# Design review: a minibinder for the copper chaperone PCu(A)C

The target is the copper chaperone PCu(A)C from Colwellia.

Target sequence: MINIHYGKLFIYFALLLSISNNVYATSAITVTDGYIRASIPGSDVTAAYMTINNSANKAITLQKITSELSARIEIHQHSMANGMMTMRQVEQVIINAKSEVVLQPSGLHLMIFSLKQQVTEKDVISLTLHFTNATKVNIQLPVSKYK

Starting binder sequence: MEELFEERVIFEYGDYLIDLLRTEDVSELWIYKRNPSGRYSLAELHVYPRSQAGKVREALRRFLERVRRER

Every structure and effect described here comes from a computed prediction of the interface, not from measurement.

## The binder's sheet and an adjoining loop

Round 1 makes the mutation T23S in a binder loop, where the threonine has no lasting contact with the target. After T23S, the binder is predicted to hold on about as tightly as the starting design, which remains the current lead. The serine finds no steady partner either, so the missing methyl group probably matters little.

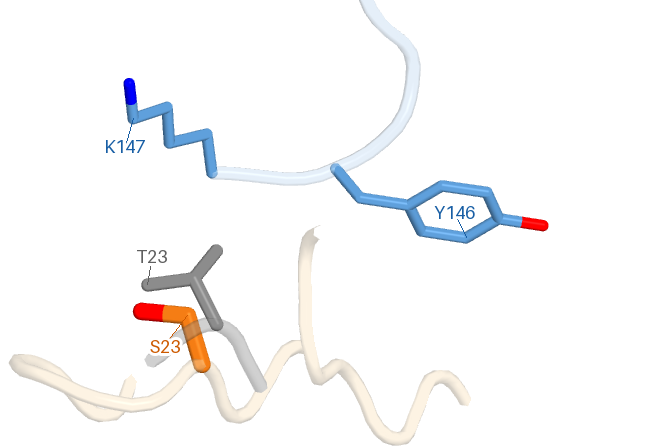
T23S near target Y146 and K147, with the old side chain in gray, the new one in orange and target residues in blue. The close-ups each come from a single predicted structure, whose polar contacts are dashed; the description keeps to bonds found in a majority of the models.

Round 2 tries S41K on binder strand 4, replacing a serine that hydrogen-bonds to target D44. In the prediction, S41K appears to impair binding severely and is dropped. The variant cannot be placed on the target with confidence. Lysine might seem a natural partner for aspartate, but it is probably too long to reproduce the serine's close hydrogen bond.

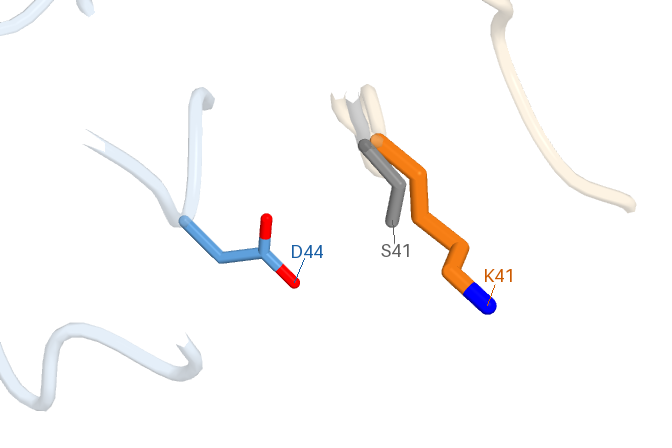
S41K beside target D44, with the variant laid onto the earlier design's pose.

Round 3 tests L42G, removing a strand 4 side chain that rests against target V45. L42G probably leaves the binder with weaker predicted binding, so the leucine stays. Glycine only grazes V45, and binder Y32 and L45 lose their packing on target V45 and M111, respectively. New polar contacts, including a salt bridge from binder R39 to target D44, seem unable to make up for the lost nonpolar packing.

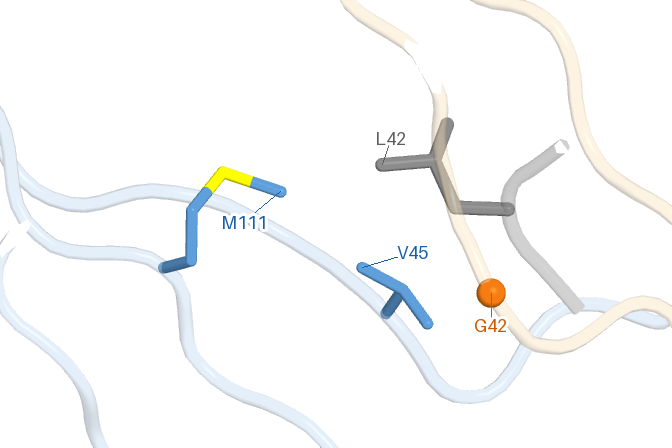
L42G with target V45 and M111.

Round 4 introduces D19E on strand 2, where the aspartate forms a salt bridge with target R37. With this mutation, the binder's engagement is expected to be enhanced, and the variant becomes the current lead. Glutamate keeps the salt bridge and also lies against target I40. Its extra methylene plausibly adds nonpolar contact while preserving the charge pair.

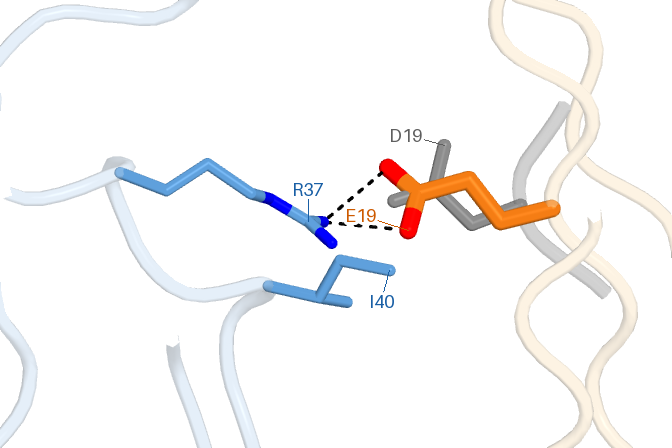
D19E with target R37 and I40.

## Strand 4 along the target's G42–D44 loop

Round 5 makes Y40L. Binder Y40 pairs its backbone with those of target G42 and D44 and leans on target S43. The prediction for Y40L is a binder that binds essentially no differently, so the current lead stands. Leucine retains the backbone hydrogen bonds and touches both G42 and S43, suggesting that the tyrosine's ring and hydroxyl are dispensable.

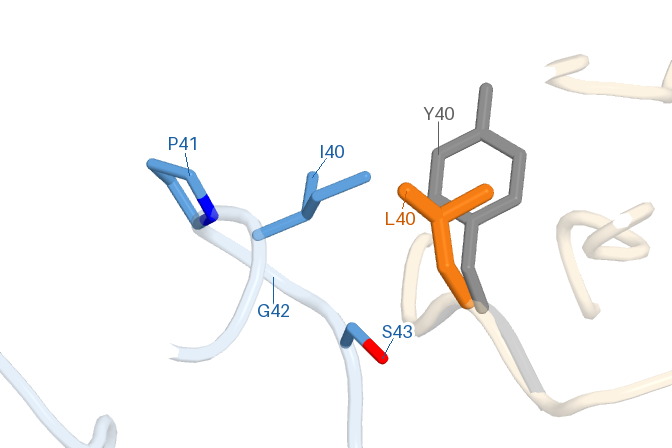
Y40L with target I40, P41, G42 and S43.

Round 6 replaces the same backbone-paired tyrosine through Y40T. Summed up briefly, the computed result is much worse, and the mutation is discarded. No reliable binding arrangement emerges, so contacts offer no explanation. A short polar side chain may give too little support to the pairing with the target loop.

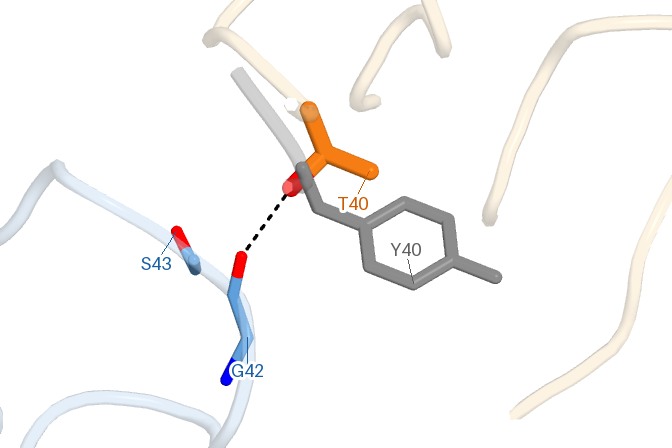
Y40T with target G42 and S43.

Round 7 applies S41K again, now alongside D19E, with the serine still hydrogen-bonded to target D44 beforehand. After S41K, the modelled binder holds on far more loosely than the current lead, which keeps its serine. The variant's placement is again uncertain. Seeing this in both backgrounds suggests a local problem with fitting lysine.

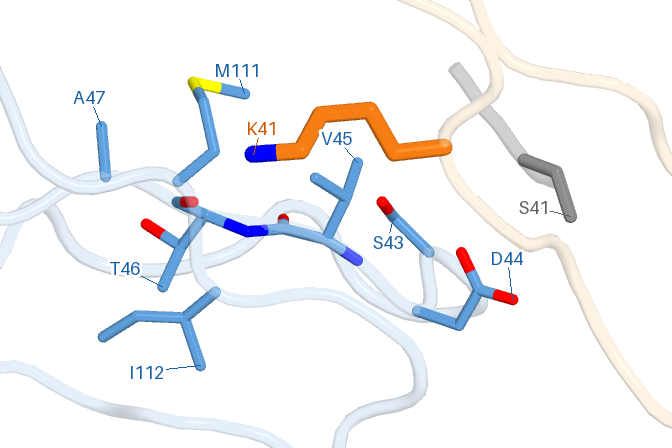
S41K laid onto the earlier design's pose, with target S43, D44, V45, T46, A47, M111 and I112.

## Around target Y146 and R37

Round 8 tests F5D, in a binder loop whose phenylalanine sits against target Y146. F5D appears to improve predicted binding and joins D19E in the current lead. The aspartate has no steady target contact. Elsewhere, binder T23 now meets target K147 and hydrogen-bonds to its backbone, while binder L17 loses contact with target I40. The benefit may be indirect, with removal of the ring letting the target's C-terminal end settle differently.

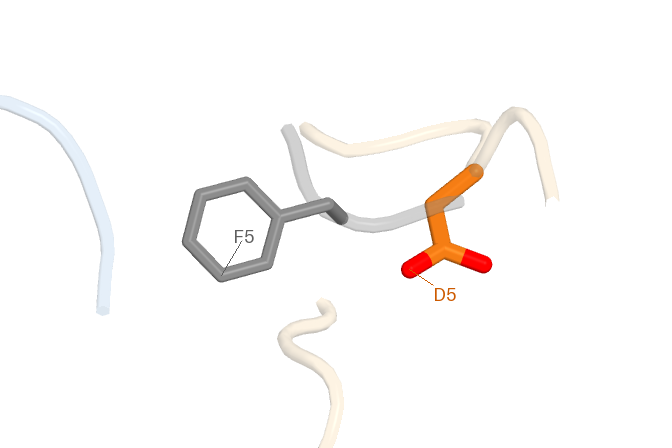
F5D with the old binder laid onto the new pose and no target residue near enough to draw.

Round 9 tries W30D on strand 3, where the tryptophan covers target R37, A47 and M111. By the prediction, W30D probably leaves the binder binding far less tightly, and it is rejected. There is no trustworthy pose to inspect. Aspartate could in principle attract R37, but it likely cannot replace a broad ring lying over alanine, methionine and the arginine's side chain.

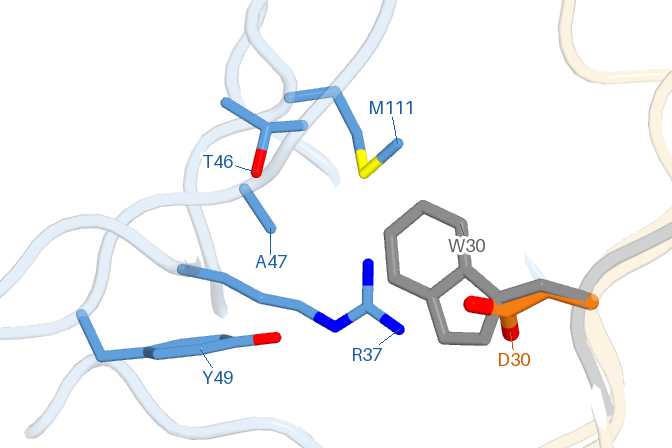
W30D laid onto the earlier design's pose, with target R37, T46, A47, Y49 and M111.

## Strand 4 from target G42 to M87

Round 10 makes Y40H, where the tyrosine touches target G42 and S43 and shares backbone hydrogen bonds with G42 and D44. If the binder takes on Y40H, its engagement is predicted to be preserved, and the current lead is unchanged. Histidine keeps the backbone pairing without the packing, while binder R8 gains a hydrogen bond to target Y146. Another aromatic ring is apparently enough to support this stretch of strand.

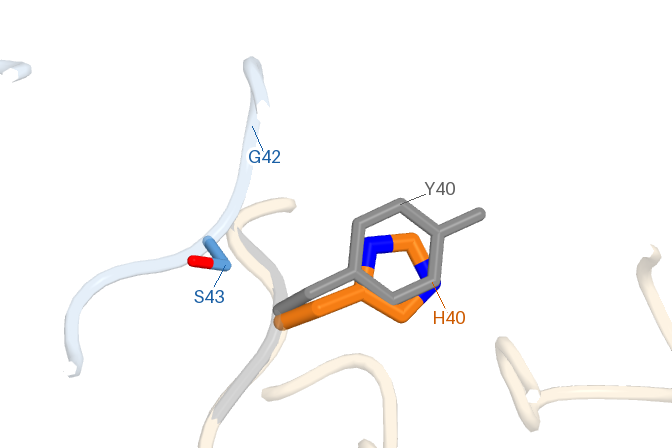
Y40H with target G42 and S43.

Round 11 tests L42N, on a leucine that now contacts both V45 and F113 of the target. The computed verdict is that L42N makes the binder bind much worse, so it is set aside. Asparagine merely brushes target V45, R72 and F113. Binder Y32 comes away from target V45, binder L45 leaves target H78, and binder R39 loses its hydrogen bond to the backbone of target L115. Together with L42G, this suggests that the site needs hydrophobic bulk, which also holds neighboring contacts in place.

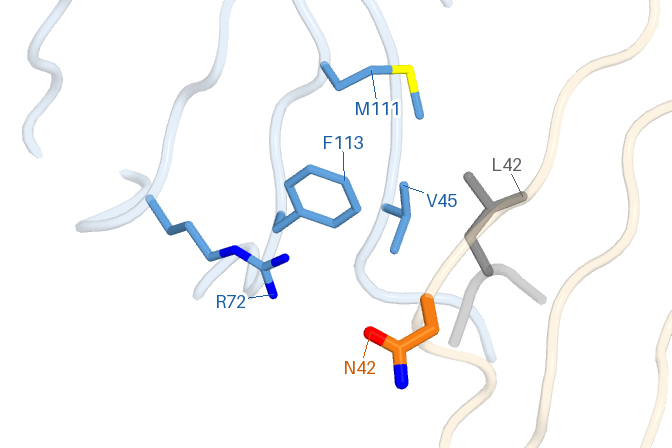
L42N with target V45, R72, M111 and F113.

Round 12 introduces L45V farther along strand 4, where leucine nestles among target H78, M87 and M111. In short, the prediction is far worse, and leucine is retained. Valine reaches only M87, and binder T23 loses its hydrogen bond to target K147. Being hydrophobic seems insufficient here, as the side chain probably needs leucine's length to span the patch.

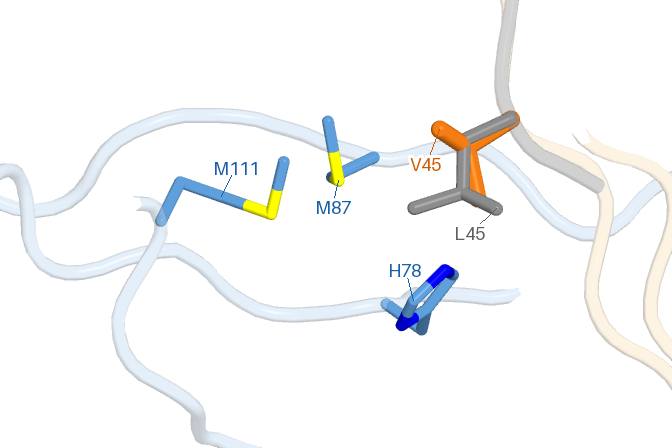
L45V with target H78, M87 and M111.

## The binder helix near target M84

Round 13 makes R62G in the binder's helix, where the arginine only skims target M84. After R62G, the binder is expected to hold on about as tightly as the current lead, which stays as it is. Glycine makes no persistent target contact, so the arginine was probably contributing little.

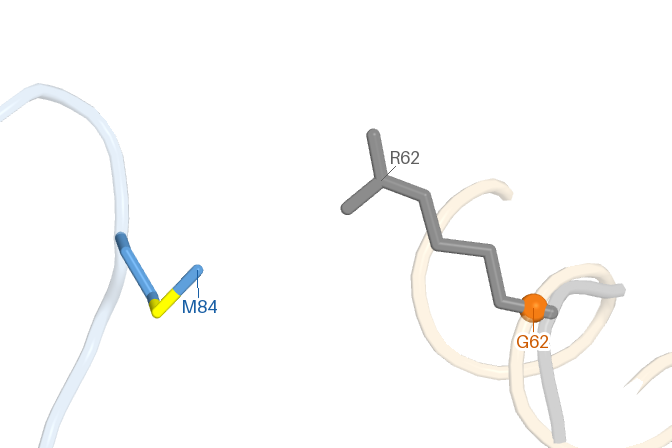
R62G near target M84.

Round 14 tries R62L on that same arginine at the edge of target M84. R62L appears to have no real effect on modelled binding and is not carried forward. Leucine makes no steady contact, even with a methionine nearby. Similar results from such different side chains suggest that this position lies outside the working interface.

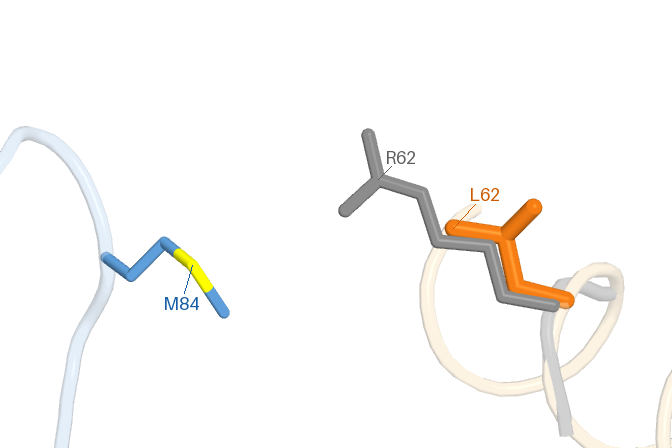
R62L near target M84.

## The target's S43 loop and C-terminal end

Round 15 tests Y40N, returning to the tyrosine that lies against target G42 and S43 and pairs with the loop's backbone. Y40N most likely leaves predicted binding much weaker, and it is dropped. Asparagine keeps those local contacts, but hydrogen bonds vanish between binder R39 and target S43, binder S41 and target D44, and binder T23 and target K147. Binder E28 gains a salt bridge with target R37, while binder R8 comes close to the like-charged target K145. Since leucine and histidine are tolerated and threonine is not, small polar residues here may seat the surrounding strand poorly.

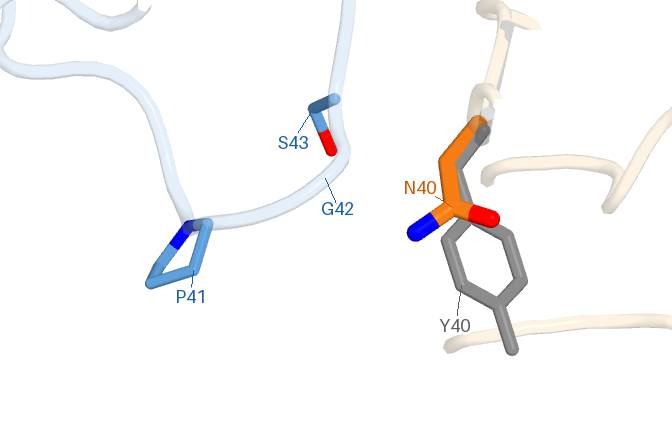
Y40N with target P41, G42 and S43.

Round 16 makes R39Q on strand 4. The arginine lies against target D44 and hydrogen-bonds to the backbones of target S43 and L115. If the binder takes on R39Q, its engagement is predicted to be greatly impaired, so arginine stays. Glutamine still touches D44 but makes neither hydrogen bond, probably because it lacks the reach and the spread of donors that arginine offers.

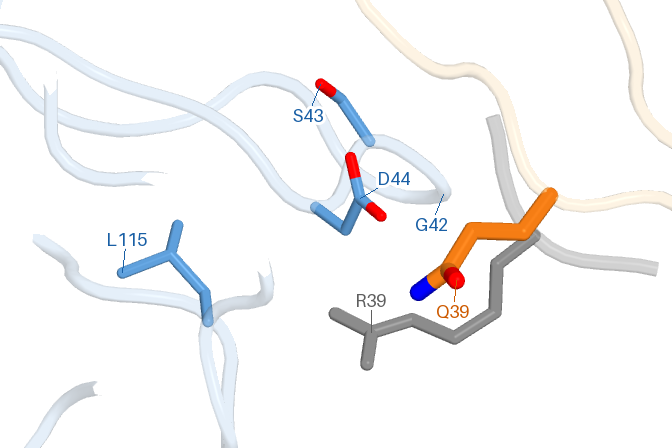
R39Q with target G42, S43, D44 and L115.

Round 17 introduces R8Q on strand 1, where the arginine rests on target Y146. The computed assessment is that R8Q makes the binder bind better, and it enters the current lead beside D19E and F5D. Glutamine keeps the Y146 contact, although binder T23 loses its hydrogen bond to target K147. The contacts alone do not explain the gain. One possibility is reduced repulsion, since binder R8 sits near target R37 in the starting design and target K145 and K147 add positive charge to this region.

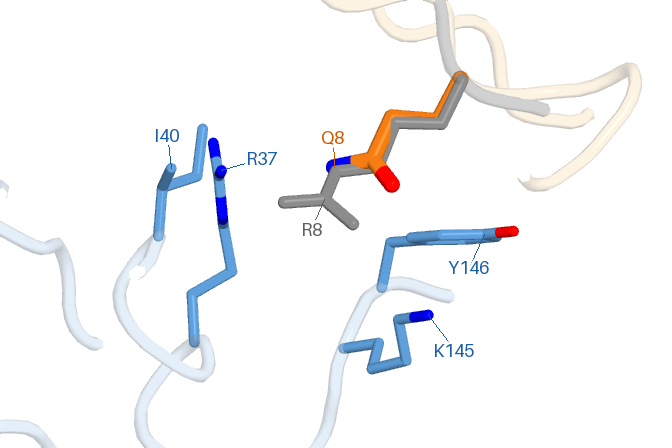
R8Q with target R37, I40, K145 and Y146.

Round 18 tries L21I on strand 2, at another residue that contacts target Y146. In a word, the predicted effect is neutral, and the current lead keeps leucine. Isoleucine still meets Y146. Target R37 trades its salt bridge with binder E19 for one with E28 and loses contact with binder W30, while binder L45 leaves target H78. These shifts may roughly balance out.

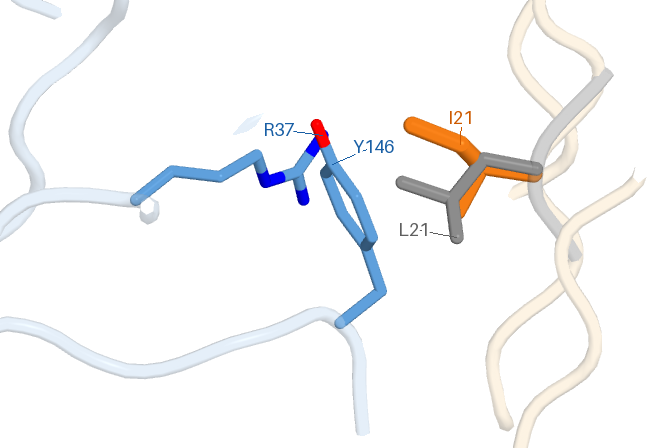
L21I with target R37 and Y146.

Round 19 tests R39H, on the arginine that lies across target D44 and links the target's S43 and L115 backbones. After R39H, the binder is predicted to hold on far more loosely than the current lead, and the mutation is discarded. Histidine keeps only the D44 contact. Binder S41 loses its hydrogen bond to D44, and binder Y40 and L42 come off target G42 and F113, respectively. A new backbone hydrogen bond from binder L45 to target H78 apparently does not compensate. Like glutamine, histidine is probably too short to bridge the site.

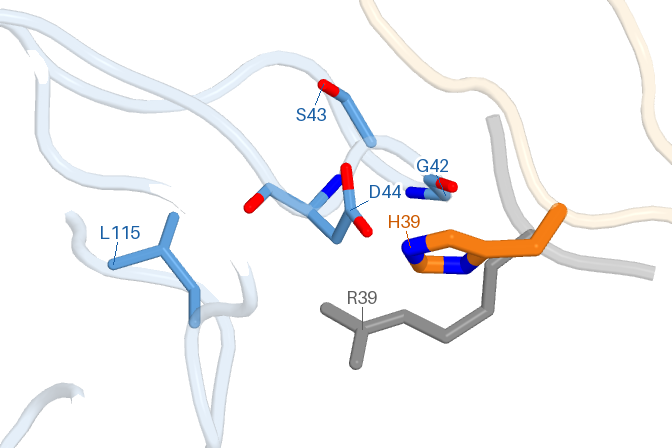
R39H with target G42, S43, D44 and L115.

## The interface as a whole

The best design is the lead from round 17, carrying F5D, R8Q and D19E. It is predicted to bind far better than the starting design, with a confidently modelled interface.

Final binder sequence: MEELDEEQVIFEYGDYLIELLRTEDVSELWIYKRNPSGRYSLAELHVYPRSQAGKVREALRRFLERVRRER

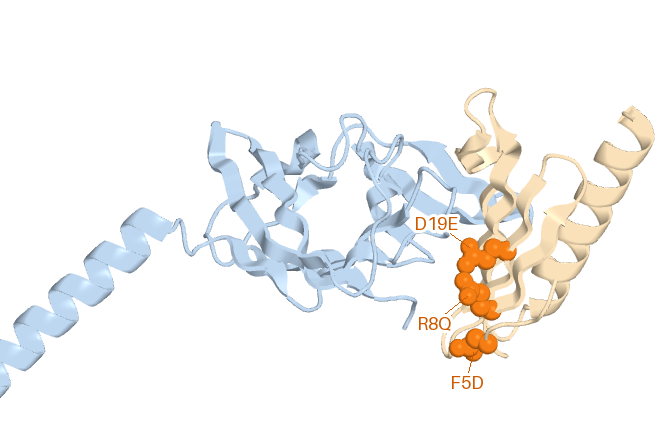
The final complex, with the target in pale blue, the binder in pale orange and the side chains changed by F5D, R8Q and D19E as orange spheres.

The predictions favor a binder whose strand 4 pairs with the backbone of the target's G42–D44 loop. On that strand they prefer arginine at 39 over glutamine or histidine, and a small hydrogen-bonding serine at 41 over lysine. Binder position 40 accepts tyrosine, leucine or histidine, while the small polar threonine and asparagine are best avoided.

They also favor substantial nonpolar side chains beside this pairing: binder L42 against target V45 and F113, binder L45 across target H78, M87 and M111, and binder W30 over target R37, A47 and M111. Every smaller or more polar replacement tried at these positions weakens predicted binding, even the conservative L45V.

Toward target R37 and Y146, the preferred binder has glutamate at 19 for both charge pairing and packing, leucine or isoleucine at 21, neutral glutamine instead of arginine at 8, and aspartate instead of phenylalanine at 5. The substitutions tried at binder positions 23 and 62 make little predicted difference, though 23 is tested only before it comes into contact with target K147.